Minibinder against an allene oxide cyclase barrel-like domain protein: interface notes

The surface covered here is an exposed strand edge on the target, running from P13 to K20, together with the loop that follows it, N21 to S24. Two more loop patches, around F88 and around S117 to D119, sit beside it. The strand mixes charge and grease: R16, E17 and K20 are charged, while V18 and F19 offer hydrophobic surface. The loop is small and polar, and P118 gives a firm nonpolar spot at the far end.

The target is the allene oxide cyclase barrel-like domain-containing protein from Actinomycetes, and the sequence may be one domain of it. The binder is a 64-residue minibinder. Its strand 2 lines up along the target strand through backbone H-bonds, a loop at positions 19 to 22 meets the target loop, and helix 1 adds side chains from above.

All structures and binding effects on this page come from computation; none has been measured.

Target sequence: MAEDKVMKFVAKPINREVFKNGSSETNIGDRSLFTHALFRDGEEVGFDGGACTVVRIEDDGRYYILCNVSMMLPEGTIAFQTFVEEVFPPPPFYAAITGGTGEYRGISGEMHIDPASPDTHYYTLYLD

Starting design: MRVRILDPDGRVLMRFHFSGDEDVEDYVIEIARQFLEGTDFDYLYVEFLIDGKWVRRLIPRRRR

Folding the sequences together gives this model.
């Protein structure tokens, strides 16, 4: 039985841009763009950037976002994707690790994201 | 309509780009109040871009 490899980061928001195709209601194509500073063992090591897009809305108003993010780290990049219902406050969720560059070439697995507060999120990567 | 939420030190926390303007003020003010619940700030600013100028409103915490 192989040992799981684990990487942990803290992500802290830098900026967020929200684009609404209308006004107050949620619409297909509504989108947010964001970046976070990334910390490993308490030290800033990089940043990430990503986007979420509303791609599905149910008759009762629940809606789903498709999110893609890439982490820029000294050793290379790591990309991940998730598809989730958007809920406030957001619960923890999982994303699929979709690939990497540099030392992360061939990376695979999933990651757990805990949006514990508006200014601090916890990433745990579970690597194959 | 362009709108932004700022912390008390003037750091922009969120920027909004609406293609319309109906009920935008009430919508963003409510988001700012929800954002306050996750912080220790006593207030946030919401600014609306009107005629090329940012118009500021102070949004206080509803409870302390």
């Amino acid at each position: 039985m192989a040992e799981d490899k684990v990487m942990k980061f803290v992500a802290k928001p830098i900026n967020r841009e929200v684009f609404k195709n209308g006004s107050s209601e949620t619409n297909i194509g509504d989108r947010s763009l964001f970046t976070h500073a990334l910390f490993r063992d308490g030290e800033e090591v990089g940043f990430d950037g990503g986007a979420c897009t509303v791609v599905r809305i149910e008759d009762d108003g629940r809606y789903y976002i498709l999110c893609n993010v890439s982490m820029m780290l000294p050793e290379g990049t790591i990309a991940f994707q998730t598809f989730v219902e958007e809920v406030f406050p957001p619960p923890p969720f999982y994303a699929a690790i979709t690939g990497g560059t540099g030392e992360y070439r061939g990376i695979s697995g999933e990651m757990h994201i805990d949006p514990a507060s508006p200014d601090t999120h916890y990433y745990t990567l579970y690597l194959d | 309509m362009r709108v932004r939420i700022l912390d008390p030190d003037g750091r922009v926390l969120m920027r909004f780009h609406f293609s319309g303007d109906e009920d935008v003020e009430d919508y963003v003010i409510e988001i700012a109040r929800q954002f306050l619940e996750g912080t220790d700030f006593d207030y946030l600013y919401v600014e609306f871009l009107i005629d090329g100028k940012w118009v500021r409103r102070l949004i206080p915490r509803r409870r302390r």

Each round applies its changes to the parent, meaning the best design so far. The starting design is the first parent.

Round 1. The change is Y to D at position 27, in the binder's helix 1. In the parent, Y27 lays its ring against the target's K20 and S24. The D variant is predicted to weaken binding, so the parent stays. The model gives no reliable placement for D27, so its new contacts can't be read. A likely reason is the loss of the broad aromatic surface; a negative charge near K20 does not appear to make up for it.

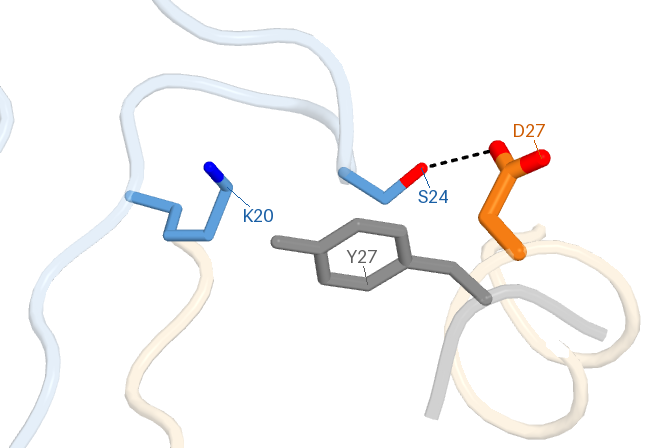
Y to D at position 27, with the old side chain gray, the new one orange and the target's K20 and S24 blue. Each close-up shows one of several predicted models, with close polar atoms joined by dashes; some don't hold up in repeat predictions, and the text doesn't count them.

Round 2. The same helix position changes again, this time Y to R at position 27. The residue being replaced is still the Y27 that covers the target's K20 and S24. R is long enough to reach the same area, but it carries a positive charge and has no ring. This variant underperforms the parent in silico and is dropped. R27 has no dependable modelled position either. The loss of the aromatic ring fits this result as well as the last one, and like charge near K20 may add to the cost.

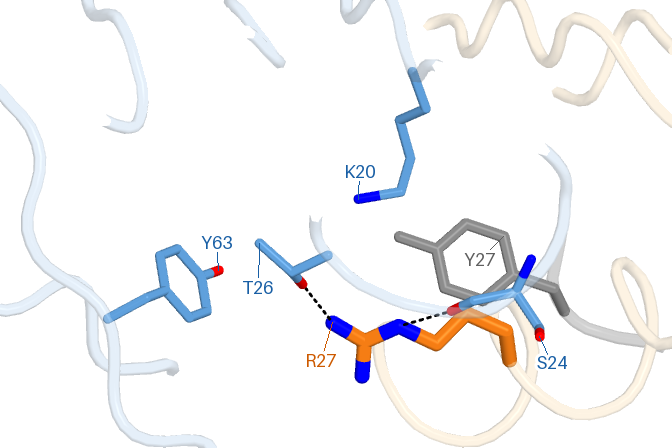
Y to R at position 27, shown near the target's K20 and S24.

Round 3. The change is F to W at position 18, near the end of the binder's strand 2. F18 rests on the target's K20 and S23, where the target strand turns into its loop. W keeps the aromatic character and adds bulk. The variant is predicted to bind much more weakly, and the parent is kept. The pose of W18 is too uncertain to describe. Since W is still aromatic and hydrophobic, its extra size is the likelier problem.

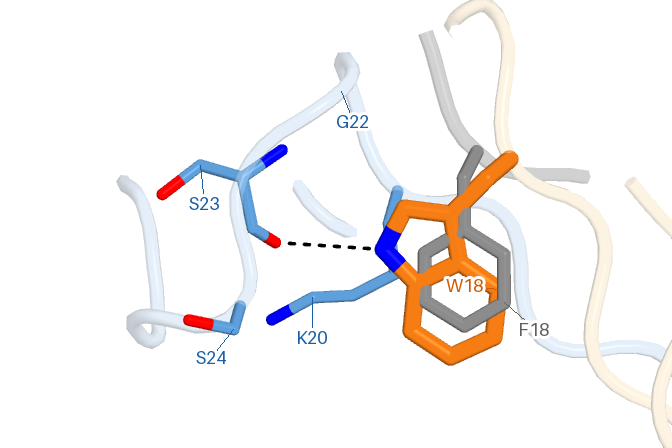
F to W at position 18, shown near the target's K20, S23 and S24.

Round 4. Two changes come together: F to L at position 18 and E to K at position 22. F18 sits on the target's K20 and S23, while E22, in the binder's loop, uses its backbone to H-bond with S23. The pair is predicted to diminish binding by a large margin, and the parent stands. Neither new residue is placed with confidence. L gives up the flat ring and K reverses a charge, but this round cannot say which matters more.

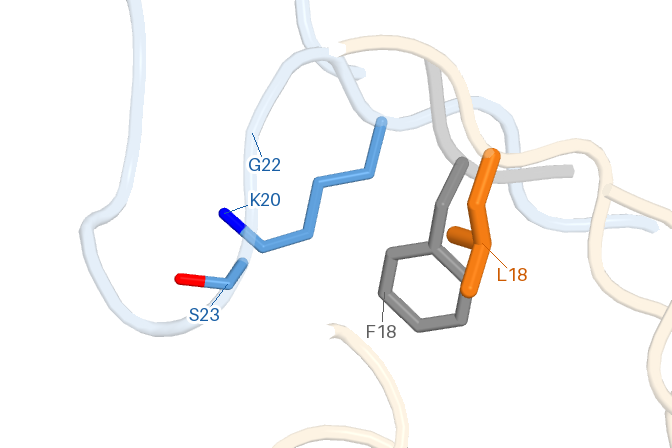
F to L at position 18, shown near the target's K20 and S23.

Round 5. The change is H to Q at position 17, in the middle of strand 2. H17 does several jobs: its side chain H-bonds with the target's E17 and rests on F19, and its backbone pairs with V18 and K20. Q can still form H-bonds but has no ring. The variant is predicted to bind more weakly than the parent, which is retained. The model does not settle on a position for Q17. One plausible reason is that Q offers F19 a poorer partner than an aromatic ring does.

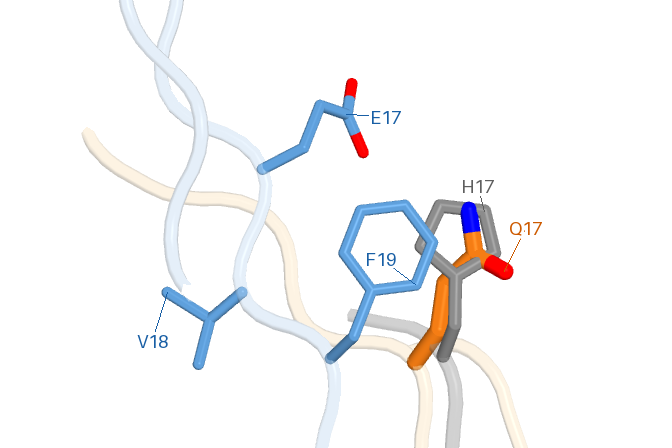
H to Q at position 17, shown near the target's E17, V18 and F19.

Round 6. This round combines R to Q at position 15 with E to Q at position 22. On strand 2, R15 forms a salt bridge with the target's E17, packs against it, and pairs through its backbone with R16 and V18. E22 contributes a backbone H-bond to S23. Together the changes are predicted to weaken binding, and the parent carries on. Both Q residues lack a trustworthy pose. Q15 has no charge to offer E17, which may explain part of the loss, though the share due to position 22 is unknown.

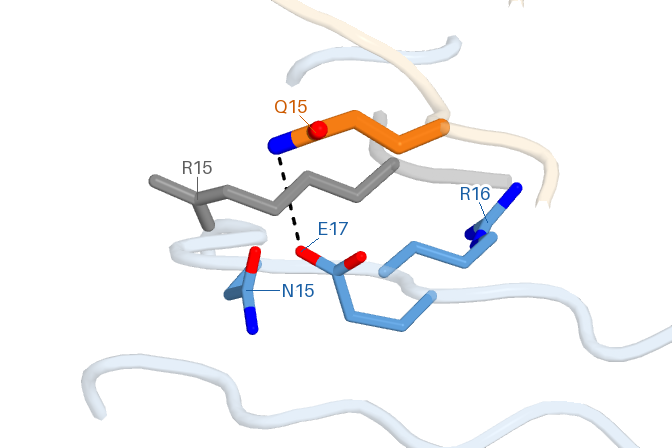
R to Q at position 15, shown near the target's R16 and E17.

Round 7. The change is G to F at position 38, toward the end of helix 1. G38 has no side chain and only grazes the target's P118. F would put a large hydrophobic ring beside a proline-rich patch. In silico, the variant performs about the same as the parent, so it is not carried forward. Here the new residue is clearly placed: F38 packs against F88, P89, P90, S117 and P118. The contacts alone don't explain why so much added surface brings no predicted gain.

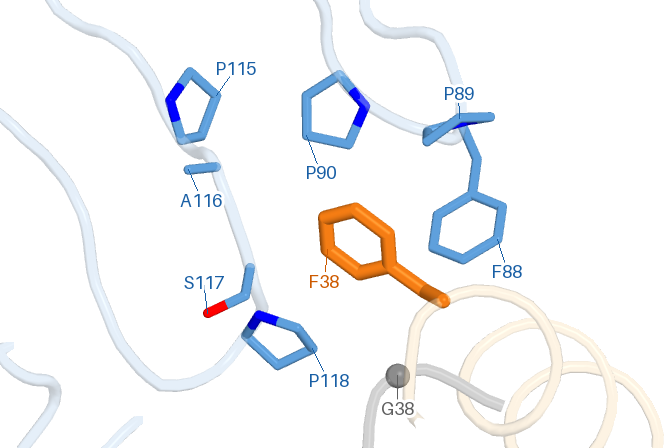
G to F at position 38, shown near the target's F88, P89, P90 and P118.

Round 8. Position 18 returns with F to A. The parent's F18 still covers the target's K20 and S23, and A trims that ring to a single methyl group. The variant is predicted to bind far more weakly, leaving the parent in place. A18 has no confident modelled contacts. The probable cause is simple: most of the hydrophobic surface that F18 supplies is gone.

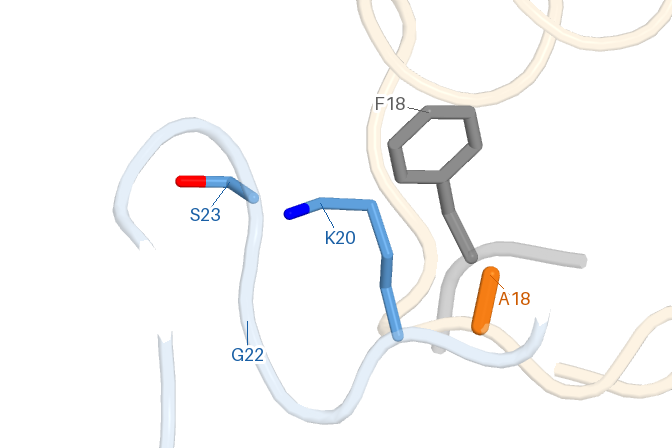
F to A at position 18, shown near the target's K20 and S23.

Round 9. H to Q at position 17 appears again, now alongside Y to V at position 27. The parent's H17 H-bonds with the target's E17, packs on F19 and pairs through its backbone with V18 and K20; Y27 covers K20 and S24. The double change is predicted to weaken binding greatly, and the parent is unchanged. Neither Q17 nor V27 has a reliable pose. Q17 alone is already predicted to cost binding, and the larger drop here suggests that V, smaller than Y and not aromatic, adds to it.

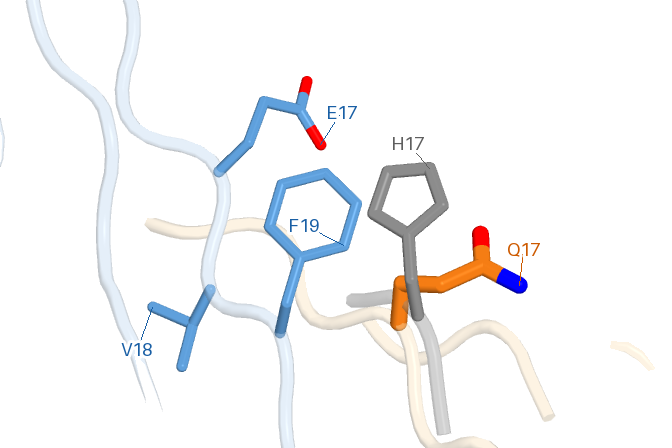
H to Q at position 17, from the round that also changes position 27, shown near the target's E17, V18 and F19.

Round 10. The changes are R to H at position 15 and Y to L at position 27. R15 holds the salt bridge to the target's E17 and pairs with R16 and V18 through its backbone, while Y27 packs on K20 and S24. This variant underperforms the parent in silico and is set aside. The new side chains are not placed well enough to interpret. H is often uncharged near neutral pH, so it may be a weaker partner for E17, and L lacks the ring of Y; their separate effects cannot be told apart.

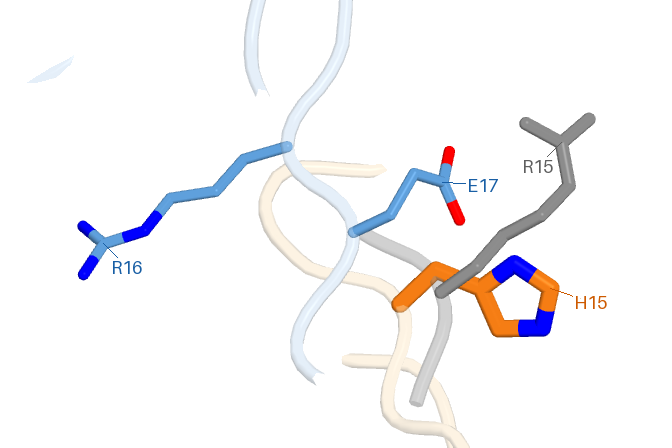
R to H at position 15, shown near the target's R16 and E17.

Round 11. Position 18 is tested with F to S. F18 is the ring resting on the target's K20 and S23, and S is small and polar, much like the target loop itself. The variant is predicted to diminish binding, and the parent remains. No steady pose emerges for S18. As with A, the likely reason is lost hydrophobic surface.

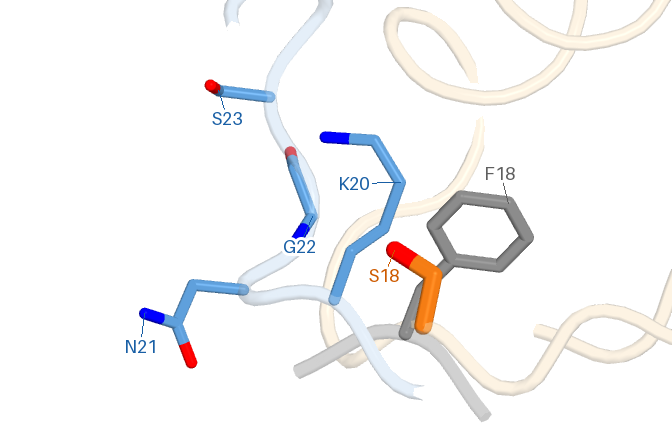
F to S at position 18, shown near the target's K20, N21 and S23.

Round 12. Two hydrophobic residues change: F to V at position 16 and V to H at position 24. F16, on strand 2, packs on the target's V18; V24, at the start of helix 1, packs on S23. The pair is predicted to bind more weakly, so the parent is kept. Both replacements are modelled too loosely to assign contacts. V16 has less surface to set against V18, and H24 is more polar than V, but the result belongs to the two changes jointly.

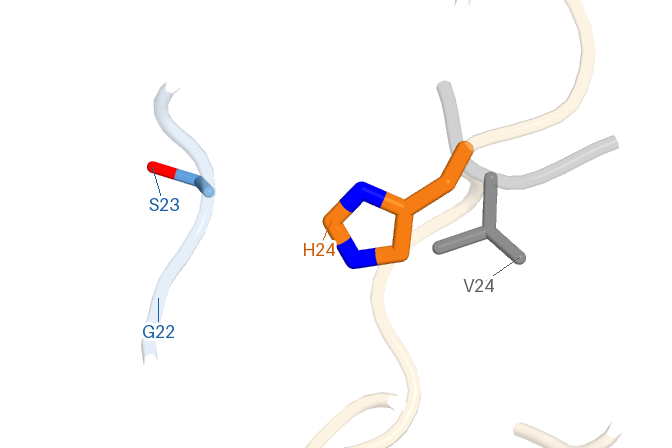
V to H at position 24, shown near the target's G22 and S23.

Round 13. The changes are S to K at position 19 and L to I at position 58. S19, in the loop after strand 2, pairs through its backbone with the target's K20 and G22, and its side chain H-bonds to the backbone of G22. L58, on strand 4, has no steady contact with the target. The double change is predicted to boost binding strongly and becomes the new parent. K19 keeps the backbone pairing, gives up the side-chain H-bond, and packs on N21. The binder's D21 also gains a backbone H-bond to S23. The longer side chain of K19 may help by covering N21, although the share due to I58 is untested.

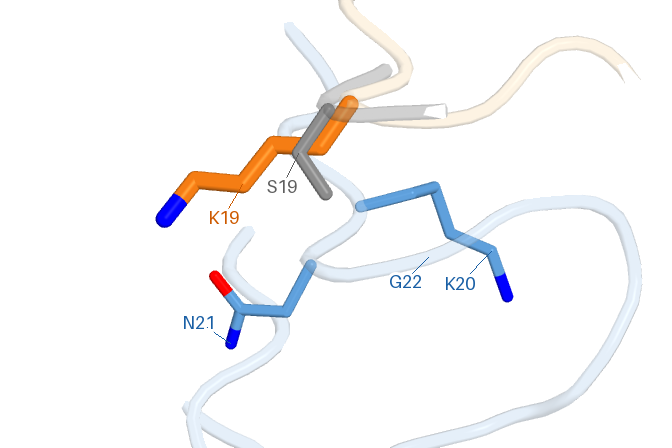
S to K at position 19, shown near the target's K20, N21 and G22.

Round 14. The change is F to Y at position 35, on helix 1. F35 packs on the target's P118. Y keeps the ring and adds a hydroxyl group. The variant outperforms the parent in silico and replaces it. Y35 still packs on P118, with no new contact recorded, so the contacts don't account for the gain. The hydroxyl might suit a partly exposed spot better than a bare ring, but that is a guess.

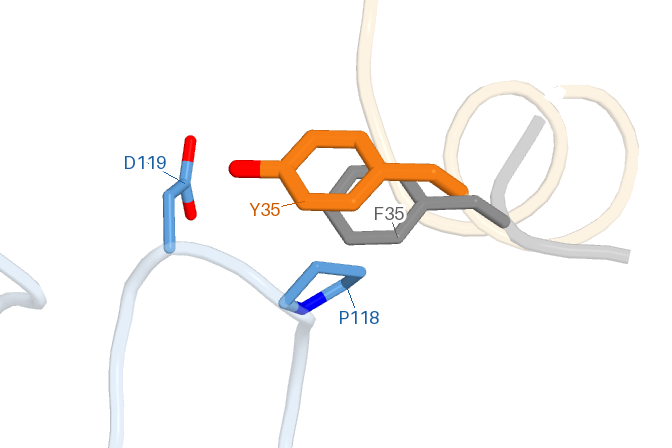
F to Y at position 35, shown near the target's P118 and D119.

Round 15. Y to V at position 27 is paired with G to L at position 38. In the present parent, Y27 covers the target's K20 and S24, and G38 only skims S117 and P118. The pair is predicted to weaken binding severely, and the parent holds. V27 keeps S24 but loses K20, while L38 packs on P89 and P118. The backbone H-bond from the binder's D21 to S23 also disappears. The shrunken contact at position 27 is a likely contributor, and the new packing from L38 evidently does not offset the losses.

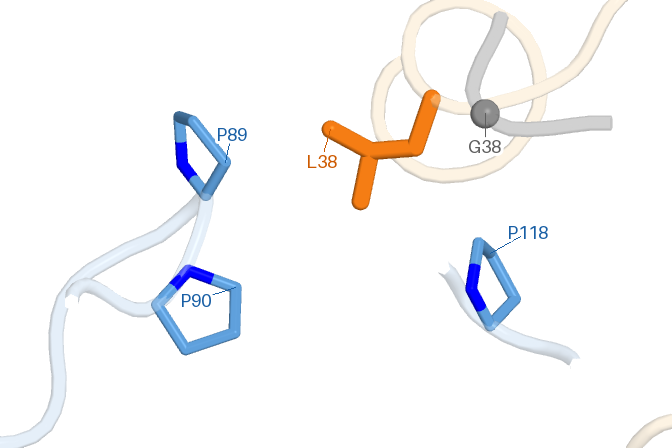
G to L at position 38, shown near the target's P89, P90 and P118.

Round 16. The change is M to L at position 14, early in strand 2. M14 packs on the target's R16. L is also hydrophobic, but it is branched and less flexible. The variant is predicted to bind far more weakly, so the parent is not replaced. L14 still packs on R16, and the binder's Q34 picks up a contact with F88, while D21 loses its backbone H-bond to S23. These modest shifts don't fully explain so large a drop; the different shape of L may be involved.

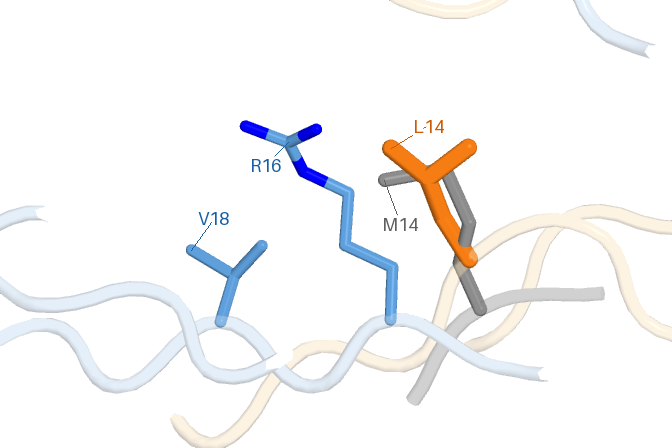
M to L at position 14, shown near the target's R16 and V18.

Round 17. Two changes arrive together: H to Y at position 17 and T to V at position 39. H17 H-bonds with the target's E17, packs on F19 and pairs through its backbone with V18 and K20. T39, in the loop after helix 1, packs on P118. The double change is predicted to strengthen binding and is taken as the new parent. Y17 retains every contact listed for H17, and V39 reaches D119 as well as P118. Y brings a larger ring to F19 and V is more hydrophobic than T, so either could help; the round does not separate them.

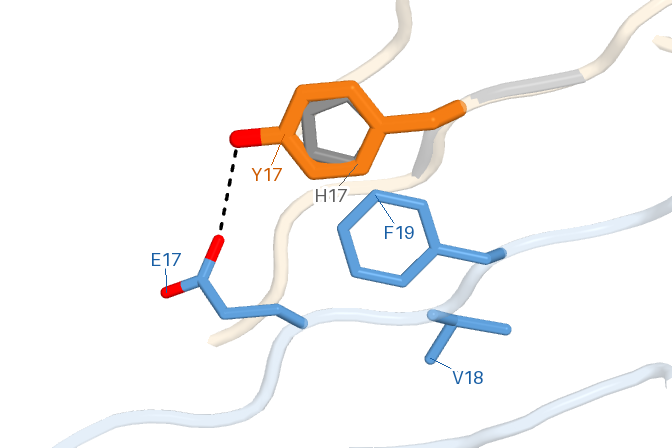
H to Y at position 17, shown near the target's E17, V18 and F19.

Round 18. The change is G to E at position 20, in the binder's loop. G20 pairs through its backbone with the target's G22. E adds a long, charged side chain where there was none. The variant is predicted to bind more weakly than the parent, which stays as it is. E20 now pairs with and packs on N21 instead. Nearby, K19 loses its backbone pairing with G22, D21 loses its H-bond to S23, and Y27 moves its packing from S24 to S23. The added bulk probably disturbs this close loop-to-loop fit.

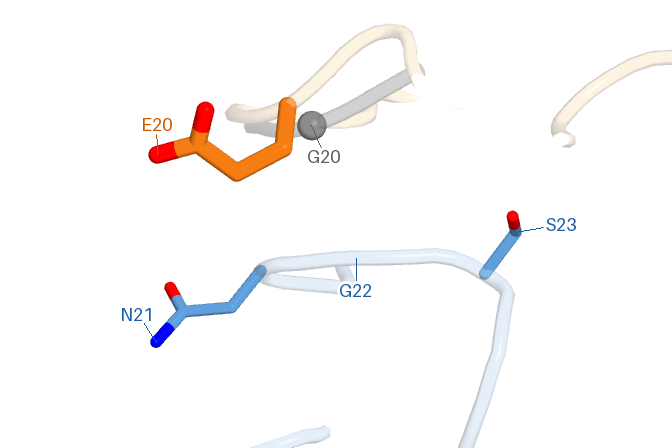
G to E at position 20, shown near the target's N21, G22 and S23.

The best design overall is the parent from round 17. It carries K19, I58, Y35, Y17 and V39, and is predicted to bind far more tightly than the starting design.

Final design: MRVRILDPDGRVLMRFYFKGDEDVEDYVIEIARQYLEGVDFDYLYVEFLIDGKWVRRIIPRRRR

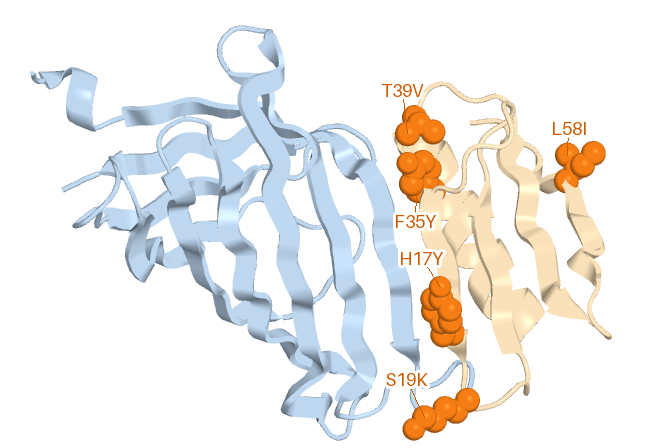
The whole final complex, with the target pale blue, the binder pale orange, and the side chains that differ from the start as orange spheres.

What this target wants from a binder

The predictions favor a binder strand that pairs along the target's R16 to K20 and carries a well-chosen side chain at each step. Position 18 is the clearest case: F suits K20 and S23, while W, A and S all lose, as does L when combined with K22. Position 27 favors Y. D and R lose on their own, and V and L lose in combinations, so a broad aromatic ring over K20 and S24 looks worth keeping.

At position 17, an aromatic residue that can also H-bond with E17 is the sensible choice. Q is predicted to be worse than H, and Y appears in the best design, though it arrived with V39. At position 15, a positive charge facing E17 is reasonable to keep; Q and H both lose, but always alongside another change. Position 14 favors M over L, for reasons the contacts leave unclear. F16 and V24 are best left hydrophobic, with the caution that they were only changed together.

In the loop, K at position 19 can cover N21, though its benefit was seen only with I58. Position 20 favors G, since E upsets the neighboring backbone H-bonds. Near P118, Y at position 35 is favored over F, and V at position 39 is promising but not isolated.

The main things to avoid are shrinking or overfilling position 18, removing the ring at position 27, and crowding the loop at position 20. Extra hydrophobic contact is no guarantee of a gain either: F at position 38 touches much more of the target and is predicted to bind about as well as G.